Greasy side chains, histidines and positive charges lay close together on this largely helical site, so a binder had to cover nonpolar surface while accommodating polar groups that are costly to take out of water. The target was 2,4-dihydroxyhept-2-ene-1,7-dioic acid aldolase from Gammaproteobacteria, and the binder was a 126-residue nanobody.

Target sequence: MFQAQTTVQAQKADKYIKTLAKHFSKKVTVENNEGVSKIIFSMGTCKMTLNNDTISLHCESSHQDGLEVVKDIISSHLIMLKELRSISIEWQDEMLIKD

Starting nanobody: QVQLVESGGGLVQAGGSLRLSCAASGNINDLYSVGWYRQTPGSQRELVATIVLDKILGAGNTNYVDSVKGRFTISGDNAKNTVYLQMSSLKPEDTAVYYCNLDQDHIDTDEFYDYWGQGTQVTVSS

Here is the predicted structure of the unmutated complex.
Amino acid sequence: MFQAQTTVQAQKADKYIKTLAKHFSKKVTVENNEGVSKIIFSMGTCKMTLNNDTISLHCESSHQDGLEVVKDIISSHLIMLKELRSISIEWQDEMLIKD
Amino acid sequence: QVQLVESGGGLVQAGGSLRLSCAASGNINDLYSVGWYRQTPGSQRELVATIVLDKILGAGNTNYVDSVKGRFTISGDNAKNTVYLQMSSLKPEDTAVYYCNLDQDHIDTDEFYDYWGQGTQVTVSS
Repeated sequence: MFQAQTTVQAQKADKYIKTLAKHFSKKVTVENNEGVSKIIFSMGTCKMTLNNDTISLHCESSHQDGLEVVKDIISSHLIMLKELRSISIEWQDEMLIKD
Repeated sequence: QVQLVESGGGLVQAGGSLRLSCAASGNINDLYSVGWYRQTPGSQRELVATIVLDKILGAGNTNYVDSVKGRFTISGDNAKNTVYLQMSSLKPEDTAVYYCNLDQDHIDTDEFYDYWGQGTQVTVSS
């Protein structure tokens, strides 16, 4: 399992998570459970969690190429949001081999 | 308001090529994203390829799902507001209705507008 994580900060973080979840639900399956929004693409997933003014983003895929597609889709949409337009998104990648 | 018109689909033999076009008209922002999706009956819509377009900086990042990598190429022409999907080495499993999707921001409310074409059928025979 390949995974990547990042965080972004925004005063409108709560609205931004809802906006992203609503948007992607028109394209793919989105699950919303107890403060976590999970976007389910065919090549991987992205979980979004709100902590005050911080959005935590956790992407996963069974393939490295799939992980990169998910990261790029999420990054390209984040920078369309007003507060995030000029940020540089830094992902922390890792591969889960074993617990 | 944005309208998308897909074209270029059709029937082709395995190993052949097709070029899909997605022509956009209306109020298109400086920064937008286009994705090609495909769908077969009874299945969920699947992403195929994406491109980010900036009217100032030109075409940005492109991405492909693994099943089409090396065979399909997505490109954009900002002067024509048109995105292309060049499909080569086509296989029967590429048979689907192909949809283009354009995402752009709503600058004042931080919401997304998303627009879809009506779809174009691609059929790849053995």

Every structure and binding outcome described here was predicted by computation, and none was measured. Residues were numbered sequentially along each chain, without an antibody scheme. Each mutant carried one or more swaps in the nanobody and was compared with the best design so far, the current lead, which was initially the starting sequence.

S33→L changed a CDR1 serine that grazed target H77 and M80. Predicted binding was essentially unchanged, and the swap was not kept. Leucine only brushed target S76, H77 and M80, so its extra bulk probably buried little surface.

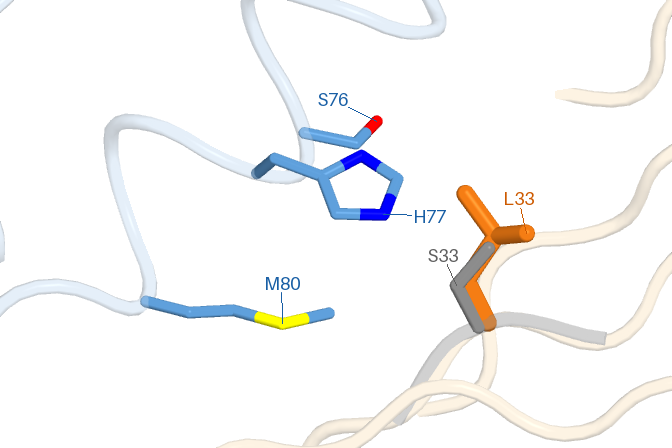
S33→L beside target S76, H77 and M80, with the old side chain gray, the new one orange and target residues blue. Dashes in these pictures mark polar contacts in a single prediction; the discussion ignores those that don't recur across predictions.

S33→E/D103→E altered the same serine and a CDR3 aspartate, which hydrogen-bonded to and lay against target H23 and H77 while forming a salt bridge with K27. The pair was predicted to diminish binding. No reliable pose emerged. The longer acid at 103 may have overshot its partners, although E33 could also have contributed.

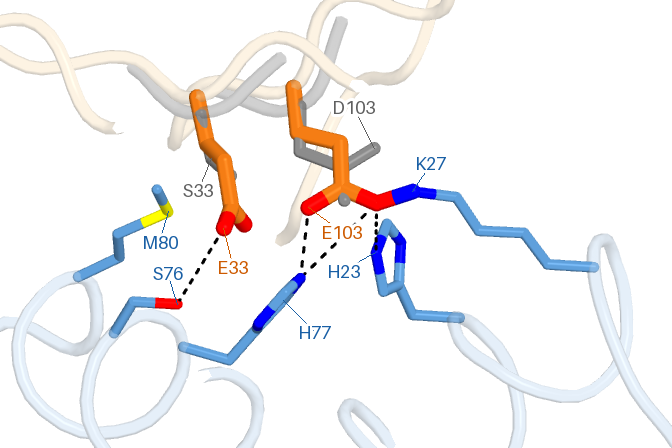
S33→E/D103→E with target H23, K27, S76, H77 and M80.

F112→G removed a CDR3 ring nestled among target T19, L20, H23, H77, M80 and L81. This mutant was expected to be a weaker binder. Its placement was uncertain, but glycine presumably left the patch uncovered and loosened the loop.

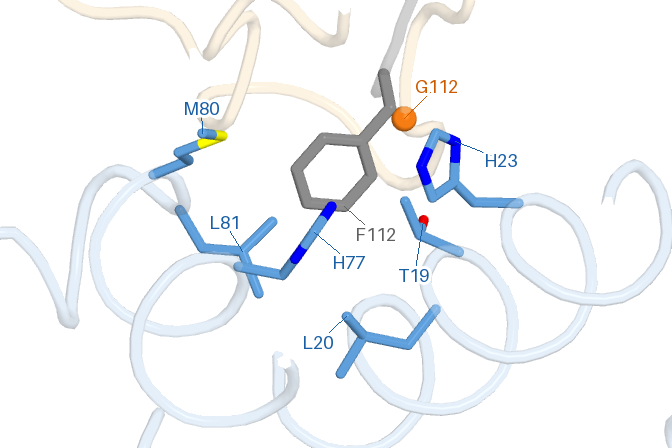
F112→G laid onto the earlier pose, amid target T19, L20, H23, H77, M80 and L81.

F112→S put a small hydroxyl-bearing residue at that same patch. Predicted binding was weaker than for the current lead. The new contacts could not be assigned, though serine was probably too short and polar to replace the ring.

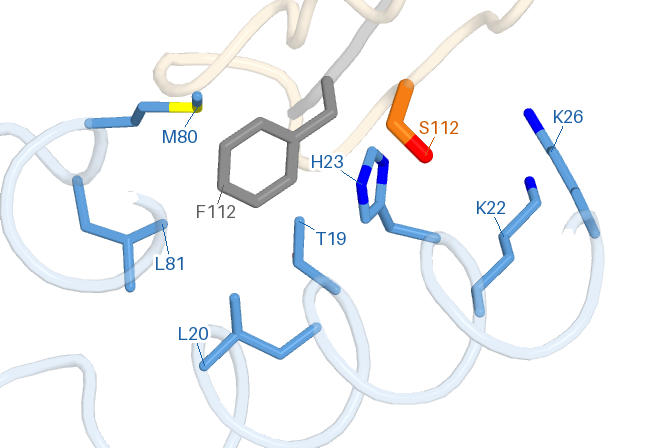
F112→S near target T19, L20, H23, M80 and L81.

D103→N/Q104→W neutralized the aspartate facing target H23, K27 and H77 and enlarged its neighbor, which skimmed target M80. Together the swaps were predicted to diminish binding. With no dependable pose, loss of the salt bridge and crowding by tryptophan were both plausible causes.

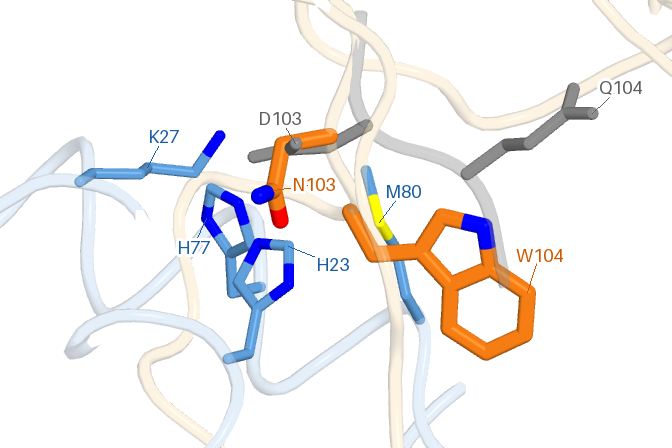
D103→N/Q104→W laid onto the earlier pose, with target H23, K27, H77 and M80.

D114→L replaced a CDR3 aspartate that rested on target H23 and paired with target K26. The result was expected to be a weaker binder. Its geometry remained unsettled, but a branched hydrocarbon may have been a poor match for this lysine-bearing part of the site.

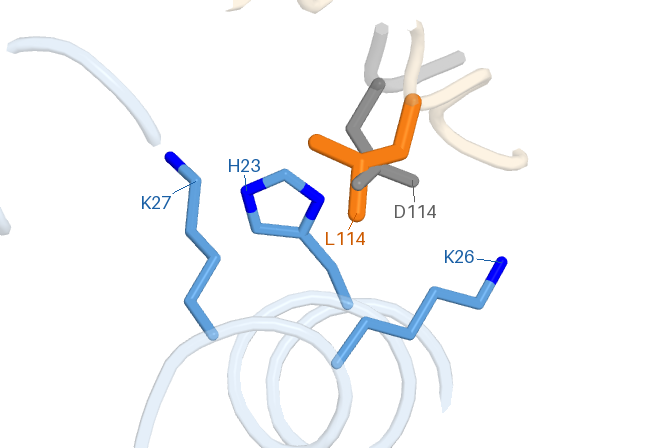
D114→L beside target H23, K26 and K27.

D103→R/F112→V reversed the charge facing target K27 and shrank the side chain covering target L20, M80 and their neighbors. Predicted binding was weaker. The complex could not be modelled with confidence. Charge repulsion, reduced packing or both could have been responsible.

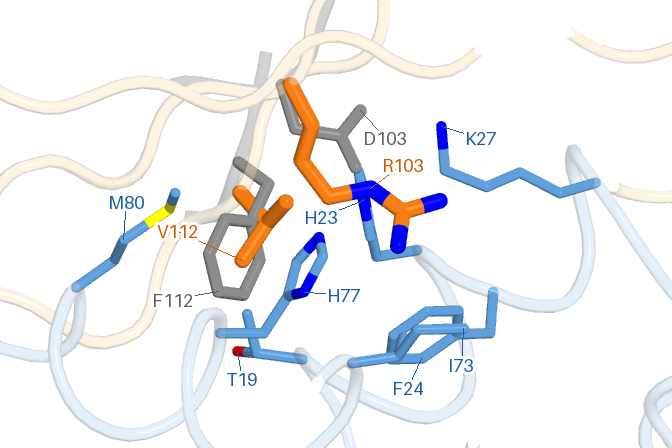
D103→R/F112→V laid onto the earlier pose, near target H23, F24, K27, H77 and M80.

D110→Y changed a CDR3 aspartate that formed a salt bridge with target K12, lay against Y16 and K82, and hydrogen-bonded to Y16 and the K82 backbone. The swap was predicted to diminish binding. Tyrosine's contacts were unresolved, but the missing negative charge offered a likely explanation.

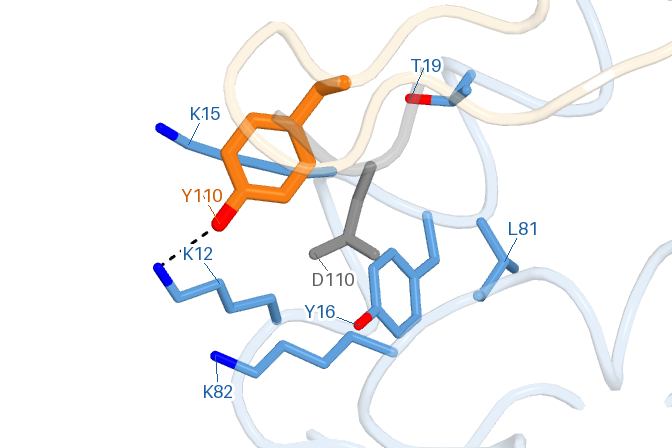
D110→Y with target K12, K15, Y16 and K82.

D103→I/Q104→L placed hydrocarbons where aspartate had engaged target H23, K27 and H77 and glutamine had brushed M80. The mutant was expected to be a weaker binder, and no trustworthy pose was found. Isoleucine's inability to make aspartate's polar bonds may have mattered, though its effect was not isolated.

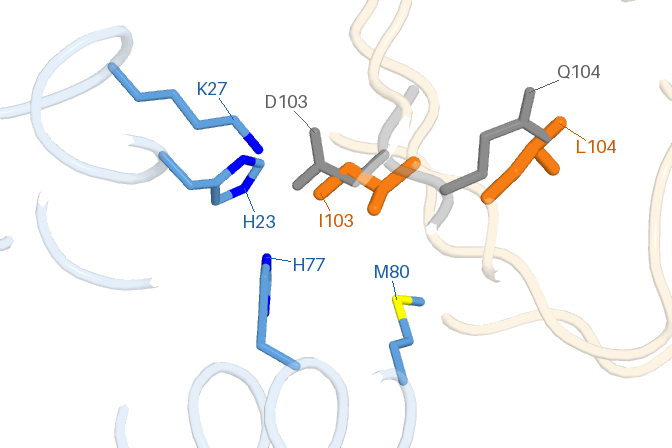
D103→I/Q104→L facing target H23, K27, H77 and M80.

D103→N/D105→Y removed the charge beside target K27 and also replaced a CDR3 aspartate that touched target M80 and paired with R85. Predicted binding was weaker, leaving the starting design as the current lead. The arrangement was too uncertain to show what either new residue did, but neither could form a salt bridge.

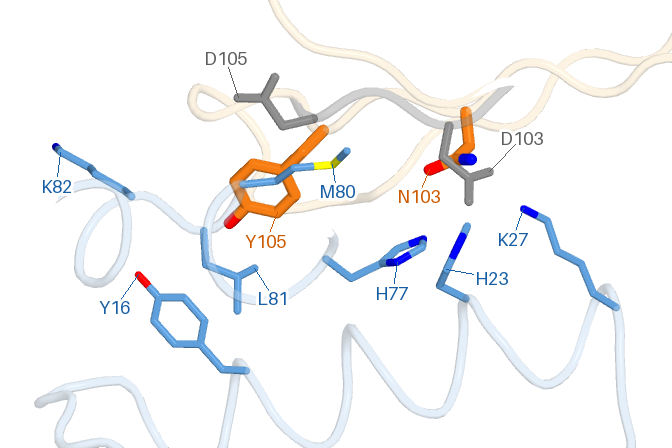
D103→N/D105→Y near target H23, K27, H77, M80 and L81.

F112→Q substituted a flexible amide for the ring lying among target L20, H23, H77 and M80. This was predicted to diminish binding. No clear pose resulted, but alongside glycine and serine, it suggested that added length could not stand in for a broad nonpolar face.

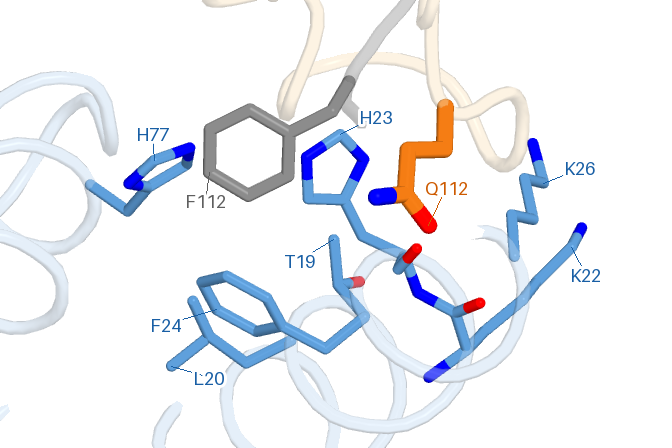
F112→Q laid onto the earlier pose, beside target T19, L20, H23 and H77.

D105→Y, on its own, replaced the aspartate contacting target M80 and R85. Predicted binding was stronger, and the mutant became the current lead. Tyrosine gave up the salt bridge and lay across target M80 and L81, where nonpolar burial probably outweighed the lost charge pair. Nearby contacts shifted too: binder I107 met target K82, and binder D110 left target Y16 to touch K15 and form a backbone hydrogen bond to T19. Binder T109 lost its backbone bond to target K15. By comparison, D103→N appeared to have been the liability in D103→N/D105→Y.

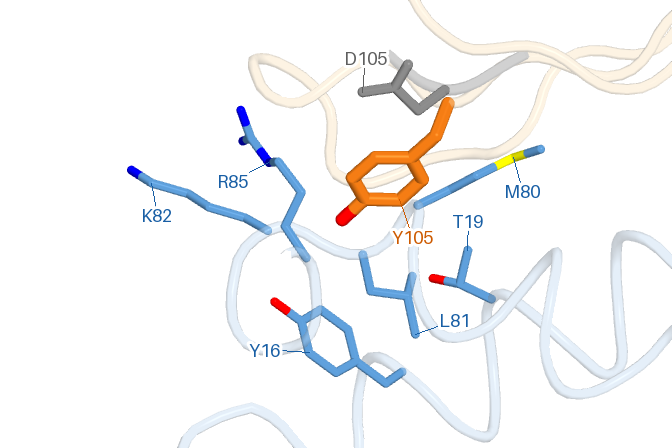
D105→Y with target M80, L81, K82 and R85.

L31→W enlarged a CDR1 leucine that rested against target M80 in the current lead. The mutant was expected to be a much weaker binder. It could not be placed reliably, perhaps because the rigid indole needed more room than this position offered.

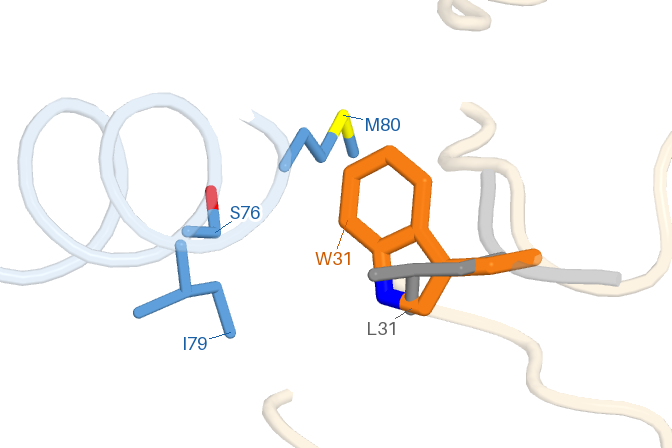
L31→W laid onto the earlier pose, near target S76, I79 and M80.

L31→F/F112→Q changed that leucine together with the ring spanning target L20, H23, H77 and M80. Predicted binding was far weaker, with no credible pose. F112→Q had already been unfavorable alone in the starting design, so the result said little about phenylalanine at 31.

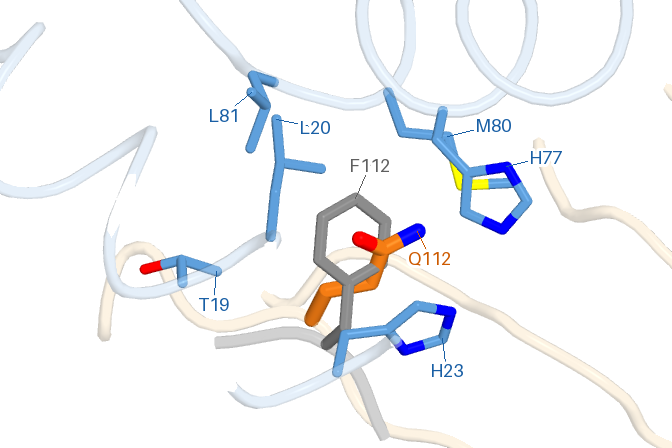
The F112→Q swap amid target T19, L20, H23, H77, M80 and L81.

V52→T/I107→F altered a CDR2 valine that grazed target S76 and a CDR3 isoleucine that leaned on target K82. The pair was predicted to boost binding greatly, and both swaps entered the current lead. Threonine sat more closely against target S76, phenylalanine kept the K82 contact, and binder L31 gained contact with target R85. A hydroxyl may have suited the neighboring serine, and a ring may have covered more of lysine's hydrocarbon stem, but neither swap was tested alone.

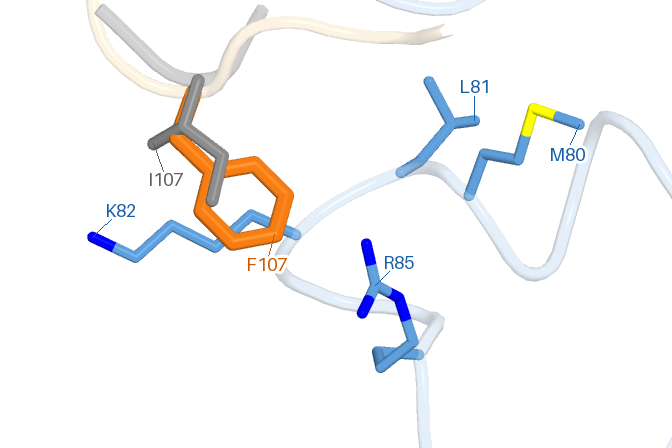
The I107→F swap beside target M80, L81, K82 and R85.

D110→Y was applied to this background, in which aspartate touched target K12 and K15, paired with K12 and made a backbone hydrogen bond to T19. The mutant was expected to be a far weaker binder. Only the backbone bond survived. As in the starting design, the lysines seemed to favor a compact acid over a neutral ring.

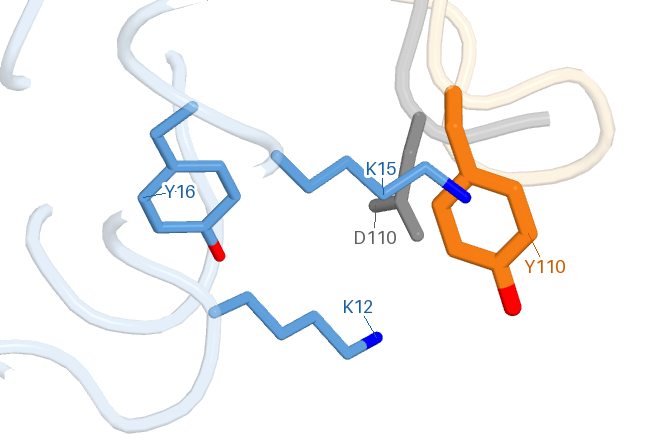
D110→Y next to target K12, K15 and Y16.

F112→L/D114→R replaced the ring on the target's L20 and M80 patch, along with an aspartate that paired with target K26 and touched K27. These swaps were predicted to diminish binding sharply. The contacts were indeterminate. Leucine may have filled the patch incompletely, arginine may have been repelled by the lysines, or both.

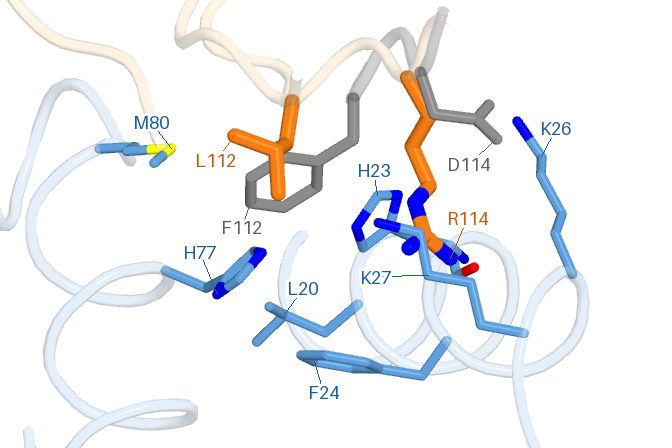
F112→L/D114→R laid onto the earlier pose, with target L20, H23, K26, K27 and M80.

D114→S exchanged that aspartate beside target K26 and K27 for a small neutral residue. Predicted binding was stronger, and the swap was kept. Serine lost the salt bridge and only skimmed target H23 and K27, so its contacts did not explain the gain. Given the leucine and arginine mutants, small size and polarity may have mattered more here than negative charge.

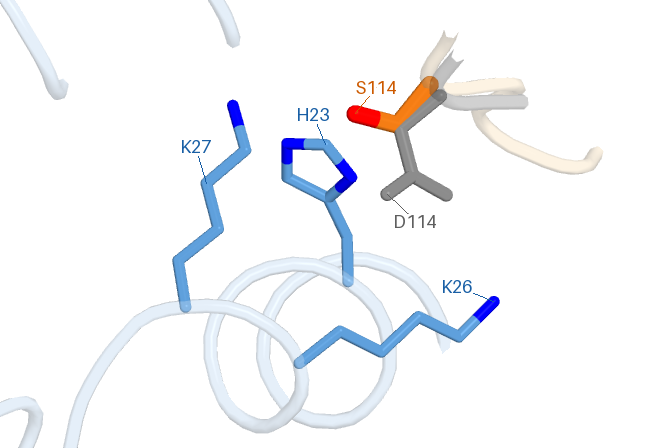
D114→S beside target H23, K26 and K27.

The best design overall carried V52→T/D105→Y/I107→F/D114→S. Its interface was modelled with confidence, and it was expected to be a far stronger binder than the starting nanobody.

Final sequence: QVQLVESGGGLVQAGGSLRLSCAASGNINDLYSVGWYRQTPGSQRELVATITLDKILGAGNTNYVDSVKGRFTISGDNAKNTVYLQMSSLKPEDTAVYYCNLDQYHFDTDEFYSYWGQGTQVTVSS

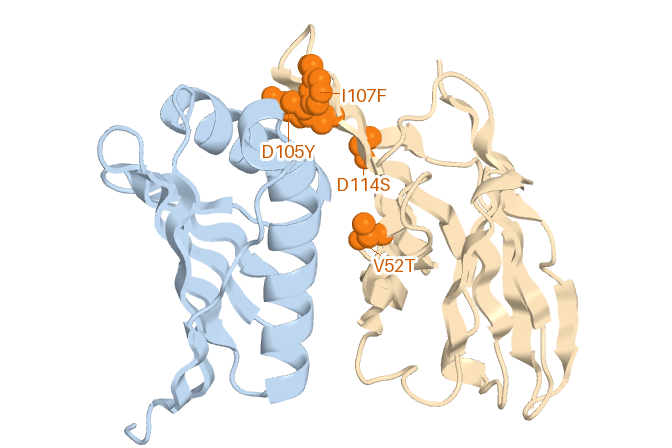
The whole final complex, with the target pale blue, the binder pale orange and side chains that differ from the start as orange spheres.

Overall, the predictions favored a CDR3 that combined aromatic packing with selectively placed acids. Binder F112 covered the patch around target L20, H23, H77 and M80, while binder Y105 lay on target M80 and L81. Binder F107 on target K82 and T52 on target S76 were favored as a pair, and binder L31 supplied a medium-sized hydrocarbon against target I79, M80 and R85. The acids worth retaining were D103, facing target H23, H77 and K27, and D110, facing target K12, although position 103 was only ever changed alongside another. Untested supporting contacts included binder E111 with target K15 and K22, binder N101 and W116 with target K27, binder N63 with target V69 and D72, and binder K69 with target D65.

The predictions disfavored small or polar replacements at 112, tryptophan at 31, tyrosine at 110 and leucine at 114. They did not favor keeping every salt bridge: an aromatic ring at 105 and a small polar residue at 114 each gave stronger predicted binding than the aspartate it replaced.